The target was the HK97 gp10 family phage protein from Sphingobacterium.

Target sequence: MAKVTFKPMFNMSDIKEYINDFRAQINDHVISVLIDLATKAANDARSHAEFINHTHNLRSSIGAVVFKNGLIVHSDFKLSGNGGDGMAKGEQVSKENLPPKGIGMMLVAGEDYAFYVEAKDNKWVISGSSMRLEKVLERLV

Starting nanobody binder, numbered sequentially along the chain: EVQLVESGGGLVQAGGSLRLSCVASGIGARLKFMAWYRQPPGNERDWVATILDSSTSYADSVKGRFTVSRDNAKNTLYLQMNSLEPEDTATYYCWDVIKDIWGQGTLVTVSS

Modelled complex:
């Protein structure tokens, strides 16, 4: 809870610093929550992959990333057996399809992806190349 | 205004170790959410590691070999790099994720 006092005396530069620090704290919290969401989404998708397809390449291609303005801040891909080619594919798909603006997370499986990203005015949207992965994200958020 | 300065790069043989530092200075400098990126020669920047308040994460290619840490008293972020491979050759940058501020980079060359 914010504390408001009459000390210290405020000027314009002090006010800007308070606002910037508050915004940074909000963004830190959002990123931490997105990392928890990304972990849950990736674990869920990997579990369902065992039901549908048993290849090490497919399982290794399943992962999630958290991003800010087109840059990765967290990645959760897990190697399964000798599925290194699958993991490289999943990582490539994530890098190629990052939204260039906003903070969000992306779920990847093979060549398919879906992301949950903050659009303008604090609106959050789900989009991607796969309705199945979009529905996974819808259940989690 | 916050500034980030990396140091500790240099030439090292494969299998060796190196510790990079990133010193934050200026009013409001804090090392809350920081990341390391690297840019191999002729390639794009790649994510290496991120440190948050209570957690760290690593790119799979460096997991188990690299450790990110922070000394808040010195406003310094560290990257301990062990078992270095020629593929780790790159310019390493620290990034303040929230403020979107980058350092100038420090070159690491790993020879075989």
């Amino acid at each position: 809870m914010a504390k408001v006092t009459f000390k210290p005396m405020f000027n314009m530069s002090d006010i800007k610093e308070y606002i910037n620090d508050f915004r940074a704290q909000i963004n830190d919290h959002v990123i931490s929550v997105l990392i928890d969401l990304a972990t849950k989404a990736a674990n869920d998708a990997r579990s369902h992959a065992e039901f549908i397809n048993h290849t090490h390449n497919l399982r290794s291609s399943i992962g999630a990333v958290v991003f800010k303005n087109g840059l990765i801040v967290h990645s959760d891909f897990k190697l399964s057996g000798n599925g290194g080619d699958g993991m490289a594919k999943g990582e490539q798909v994530s890098k190629e399809n990052l939204p260039p603006k906003g903070i969000g997370m992306m779920l990847v499986a093979g060549e398919d992806y879906a992301f949950y990203v903050e659009a303008k005015d604090n609106k959050w949207v789900i989009s991607g190349s796969s309705m199945r992965l979009e529905k996974v994200l819808e259940r989690l958020v | 205004e916050v500034q980030l300065v990396e140091s500790g790069g240099g030439l090292v043989q494969a299998g060796g170790s190196l510790r990079l530092s990133c010193v934050a200075s200026g009013i409001g400098a804090r090392l809350k959410f920081m990341a390391w990126y690297r840019q191999p020669p002729g390639n794009e920047r790649d994510w290496v590691a991120t440190i948050l308040d209570s957690s760290t994460s690593y790119a799979d290619s460096v997991k188990g070999r690299f450790t990110v840490s922070r000394d808040n008293a010195k406003n310094t972020l560290y990257l301990q790099m062990n078992s270095l491979e020629p593929e780790d050759t790159a310019t390493y940058y620290c990034w303040d994720v929230i403020k979107d501020i980058w350092g100038q980079g420090t070159l690491v060359t790993v020879s075989s």

All structures and binding outcomes were computed, and none was tested experimentally.

## Trial 1

The L52I+V97A+D100F swaps were predicted to reduce affinity sharply, and the starting design remained the parent. In that design, CDR2 residue L52 rested against target I35, while CDR3 residue V97 met target V73 and hydrogen-bonded through its backbone to target K68. Binder D100 only grazed K68. The variant could not be placed reliably, so its contacts offered no explanation.

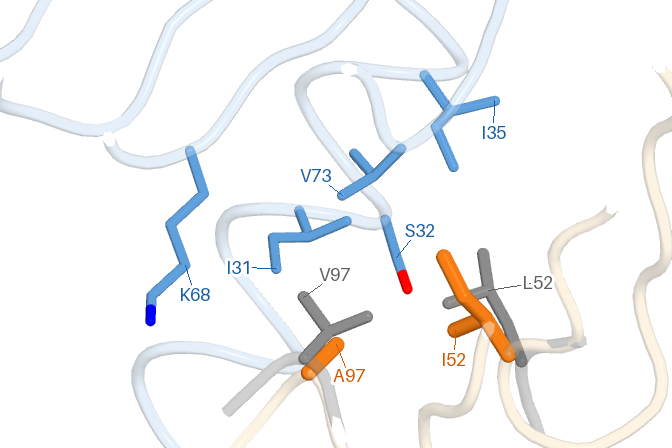
L52I and V97A overlaid on the parent's pose near target I35, K68 and V73, with old side chains gray, new ones orange and target residues blue. Only one of the repeated predictions is pictured each time, with dashes for its possible hydrogen bonds; a bond that most other predictions lack is treated as absent in the text.

## Trial 2

For the T50D+L52I variant, modelled binding deteriorated, and the parent was kept. CDR2 residue T50 had lain against target V73 and hydrogen-bonded to its backbone. No dependable pose emerged. Burying an aspartate beside valine may have been costly, but L52I, shared with trial 1, could also have been responsible.

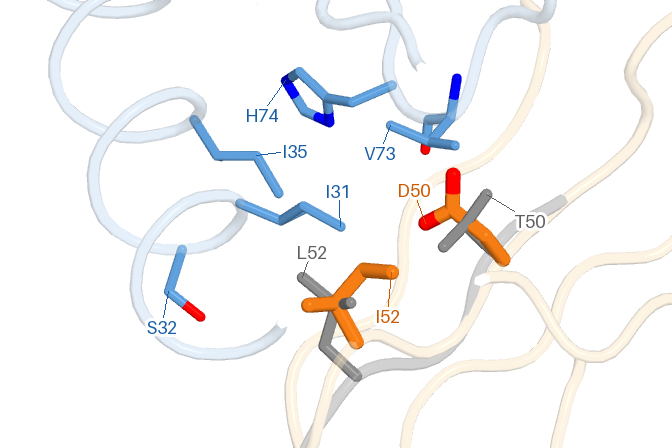
T50D and L52I overlaid on the parent's pose near target I35, V73 and H74.

## Trial 3

In essence, L52S+V97I pushed predicted binding strongly upward, and this variant became the parent. Binder S52 gave up leucine's contact with target I35, while I97 preserved valine's contacts with target K68 and V73. Binder R30 gained a salt bridge to target D28, and binder F33 reached target I31. Isoleucine may have filled its nonpolar site better, or serine may have let the binder settle closer.

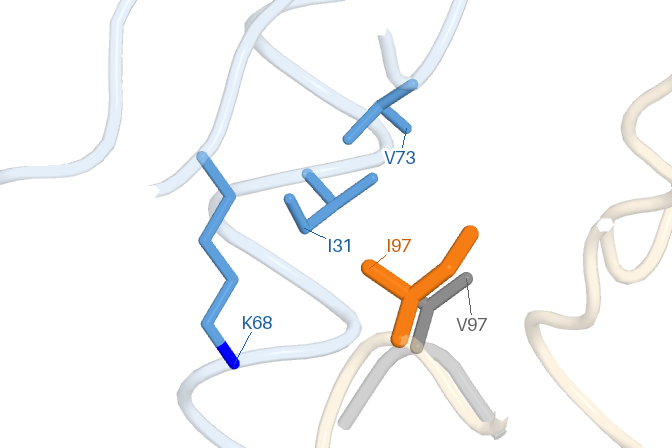
V97I with target I31, K68 and V73.

## Trial 4

The I27R+I97D swaps were predicted to lower affinity greatly and were discarded. In CDR1, R27 lost isoleucine's contact with target E17. Binder D97 formed a salt bridge with target K68, but left target V73 and lay near the like-charged target D28. The pose shifted, and binder R30 and K32 lost their salt bridges to D28. New ion pairs with target K95 and E17 apparently did not compensate.

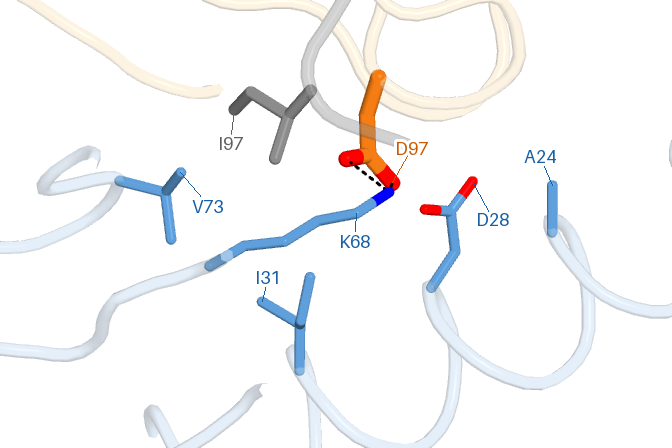
I97D with target D28, K68 and V73.

## Trial 5

For I98L+K99R, binding was expected to weaken, so the parent stood. In CDR3, L98 retained isoleucine's contacts with target A24, N27 and K68, but not D28. Neither residue at binder position 99 engaged the target consistently. Binder R30 switched from target D28 to D21, and binder D53 approached D28, suggesting a poorer charge arrangement there.

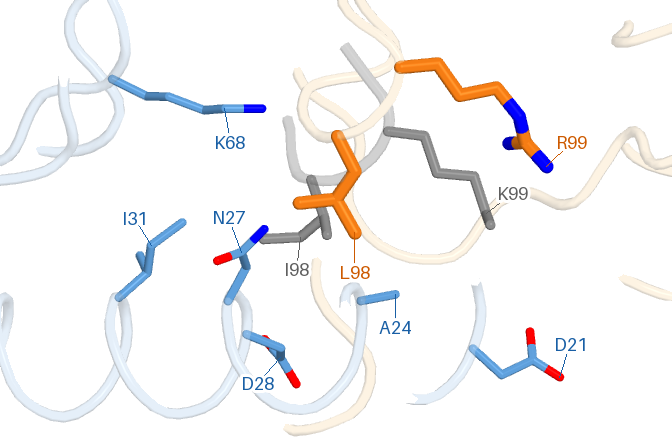
I98L and K99R with target D21, A24, N27 and D28.

## Trial 6

Overall, I27M+R30K+S57G moved computed binding downward, and the swaps were dropped. Binder M27 lost the contact with target E17, and K30, although still positive, did not maintain arginine's salt bridge to target D28. In CDR2, G57 lacked serine's hydrogen bond to target H74 and only brushed it. Any of these losses could have contributed.

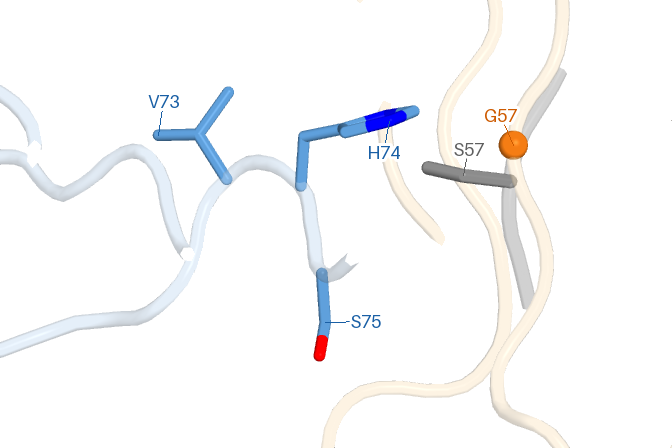
S57G with target V73, H74 and S75.

## Trial 7

The T50S+S54D+A59T swaps in CDR2 enhanced predicted affinity and were carried forward. Binder S50 kept the hydrogen bond to the backbone of target V73 but no longer pressed against that residue. Binder T59 just reached target E91 and K95, which alanine had not, while position 54 still had no stable partner. Binder D46 paired with target K95, and binder S57 hydrogen-bonded to the target S75 backbone. Removing threonine's methyl group may have eased the fit along this target strand.

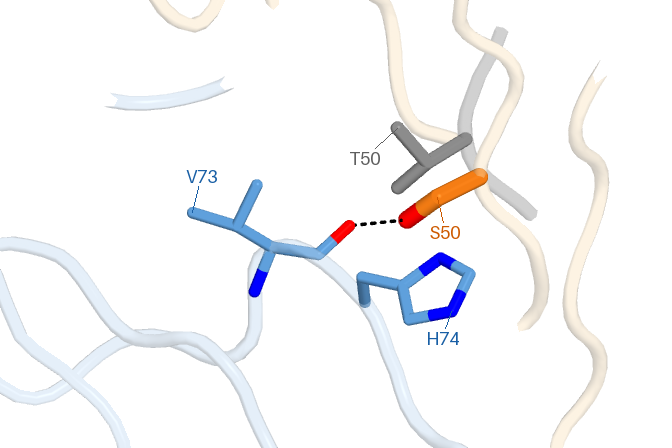
T50S with target V73 and H74.

## Trial 8

For the I97Y+D100W variant, predicted binding fell steeply, and the parent was retained. Aromatic rings replaced binder I97, which had lain against target V73, and binder D100, which had skimmed target K68. Crowding was a plausible cause, but no trustworthy pose was available to confirm it.

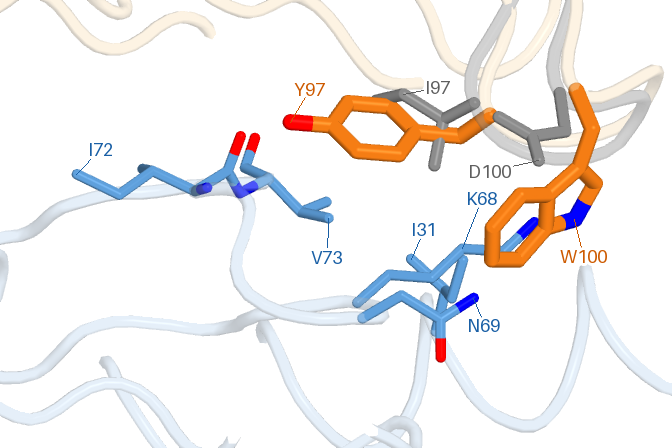
I97Y and D100W overlaid on the parent's pose near target I31, K68 and V73.

## Trial 9

On balance, F33K+K99Y left modelled binding about where it was, and neither swap was adopted. In CDR1, K33 kept phenylalanine's contacts with target D28, I31 and S32, adding a salt bridge to D28 and hydrogen bonds to both D28 and S32. Previously unengaged, binder position 99 now reached target D21 and A24. However, binder D53 neared target D28 and binder I98 left target N27. These changes, with the cost of desolvating lysine, may have offset the gains.

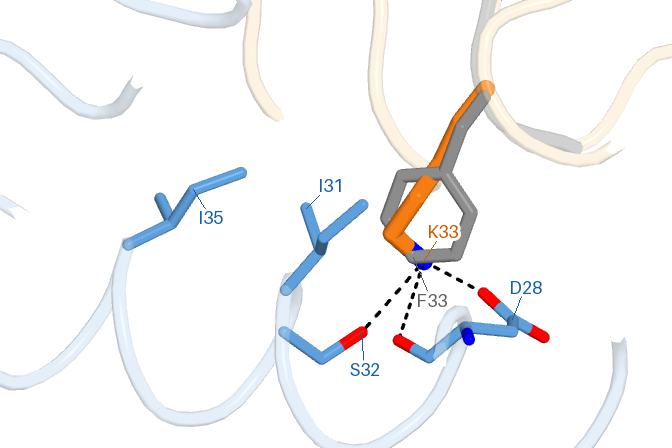
F33K with target D28, I31 and S32.

## Trial 10

The T59S+I98Q swaps were roughly neutral for predicted affinity, leaving the parent in place. Binder S59 still grazed target E91, though no longer K95. Binder Q98 held target A24, N27 and K68 but lost D28 and I31, while binder K32 came against D28. This partly polar helix surface appeared to tolerate an amide.

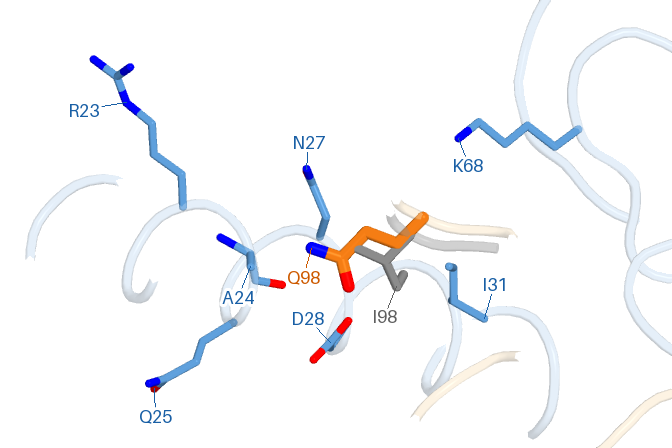
I98Q with target A24, N27, D28 and I31.

## Trial 11

For S57Y+W95Y, computed binding deteriorated markedly, and the variant was set aside. Binder Y57 lay against target I35 and H74 but lacked serine's hydrogen bonds to target H74 and S75. In CDR3, Y95 covered target L71 alone, whereas the larger tryptophan had also spanned V73. The pose moved, separating binder R30, W47 and D60 from target D28, I72 and E91, respectively. Both swaps plausibly disturbed the fit against the strand.

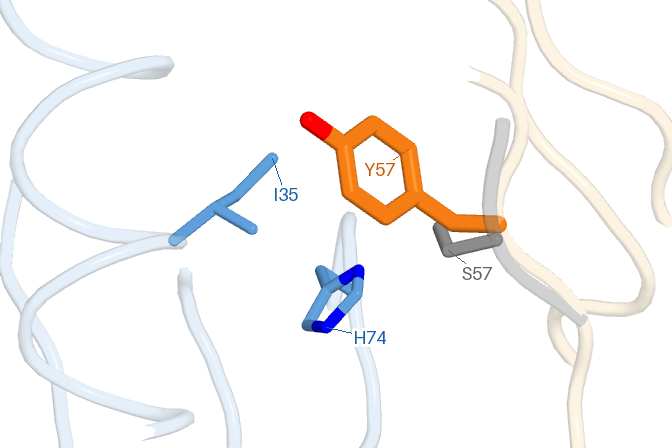
S57Y with target I35 and H74, the old binder overlaid on the new pose.

## Trial 12

Taken together, S57Q+I97L drove predicted binding far downward, and the parent was kept. Glutamine lengthened the binder side chain beside target H74 and S75, while leucine moved the branch point of the one facing target V73. With no reliable pose, the cause remained unresolved.

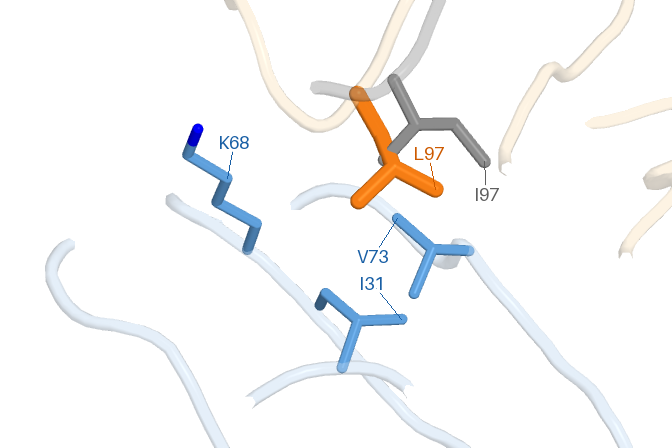
I97L with target I31, K68 and V73.

## Trial 13

The F33Y+D53G swaps were predicted to enhance affinity, yielding a new parent. Binder Y33 remained against target D28 and I31 but lost S32, and binder position 53 had no lasting contact before or after. The contacts therefore did not explain the gain. Glycine may have relaxed CDR2 or removed a charge that had approached target D28 in trials 5 and 9.

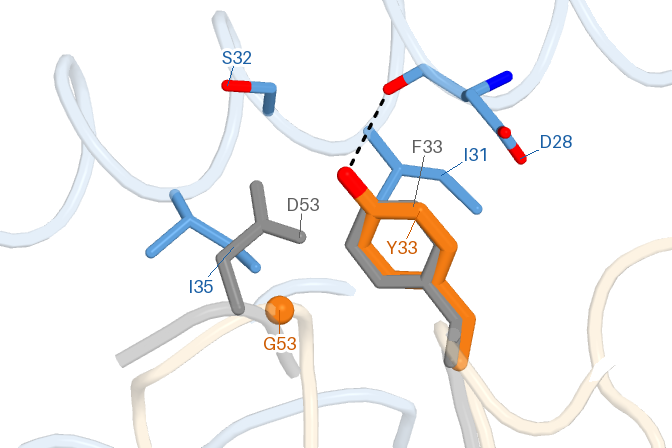
F33Y and D53G with target D28, I31 and S32.

## Trial 14

For the S50T+T59A variant, binding was expected to worsen substantially, and these reversions were rejected. Binder T50 again pressed against target V73, while A59 could not make the hydrogen bond that T59 by then formed with target E91. Binder S57 turned from target S75 to H74, and binder K63 lost its hydrogen bond to the target F77 backbone. This suggested that S50, T59 or both had contributed to the gain in trial 7.

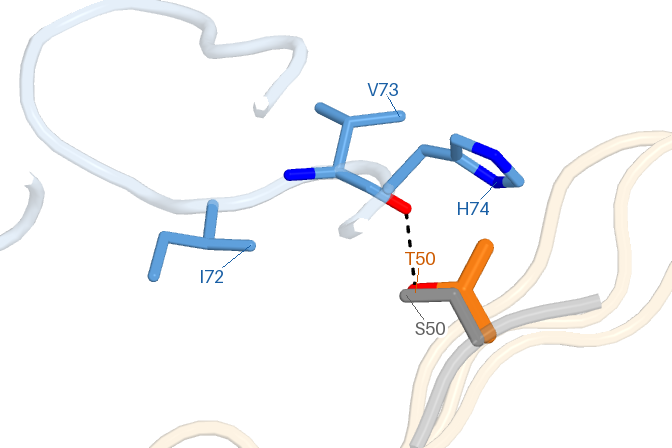
S50T with target I72, V73 and H74.

## Trial 15

In sum, Y33L+I97A+I98Y pushed modelled binding sharply downward, and the parent stood. Binder L33 kept target I31 but exchanged D28 for V73. Binder A97 retained its backbone bond to target K68 but no longer reached V73. Binder Y98 gained a hydrogen bond to target D28 and lost I31. Thinner nonpolar contact from CDR3 may have outweighed the new bond.

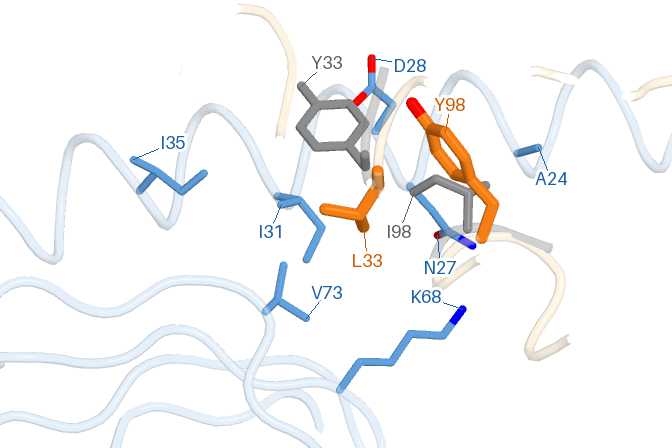
Y33L and I98Y with target D28, I31 and V73.

## Final design and target preferences

The best design came from trial 13 and carried F33Y, T50S, L52S, D53G, S54D, A59T and V97I. It had a confidently modelled interface and was predicted to bind far better than the starting design.

Final sequence: EVQLVESGGGLVQAGGSLRLSCVASGIGARLKYMAWYRQPPGNERDWVASISGDSTSYTDSVKGRFTVSRDNAKNTLYLQMNSLEPEDTATYYCWDIIKDIWGQGTLVTVSS

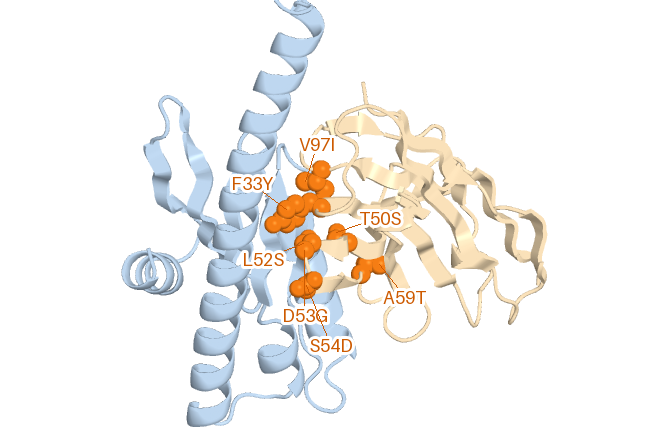
The final complex, with the target pale blue, the binder pale orange and side chains differing from the start as orange spheres.

Because swaps were always combined, preferences at single positions were inferences. The predictions favored large nonpolar side chains over the target strand from L71 to S75, supplied by binder W95 and I97 and the unvaried framework residues Y37 and W47. Small hydroxyl side chains suited binder positions 50 and 57, where serines bonded to that strand's backbone, and position 59, facing target E91. Framework D46, D60 and K63 added contacts with target K95, M87, E91 and F77.

On the target helix bearing D28 and I31, the predictions favored arginine at binder position 30, tyrosine at 33 (together with glycine at 53) and isoleucine at 98. Lysine at 33 and glutamine at 98 appeared tolerable. They disfavored variants that brought acidic residues near target D28, replaced binder S57, or put alanine, leucine, aspartate or tyrosine at binder position 97. Added salt bridges and hydrogen bonds brought no predicted gain when nonpolar contacts were lost alongside them in trials 4, 9 and 15.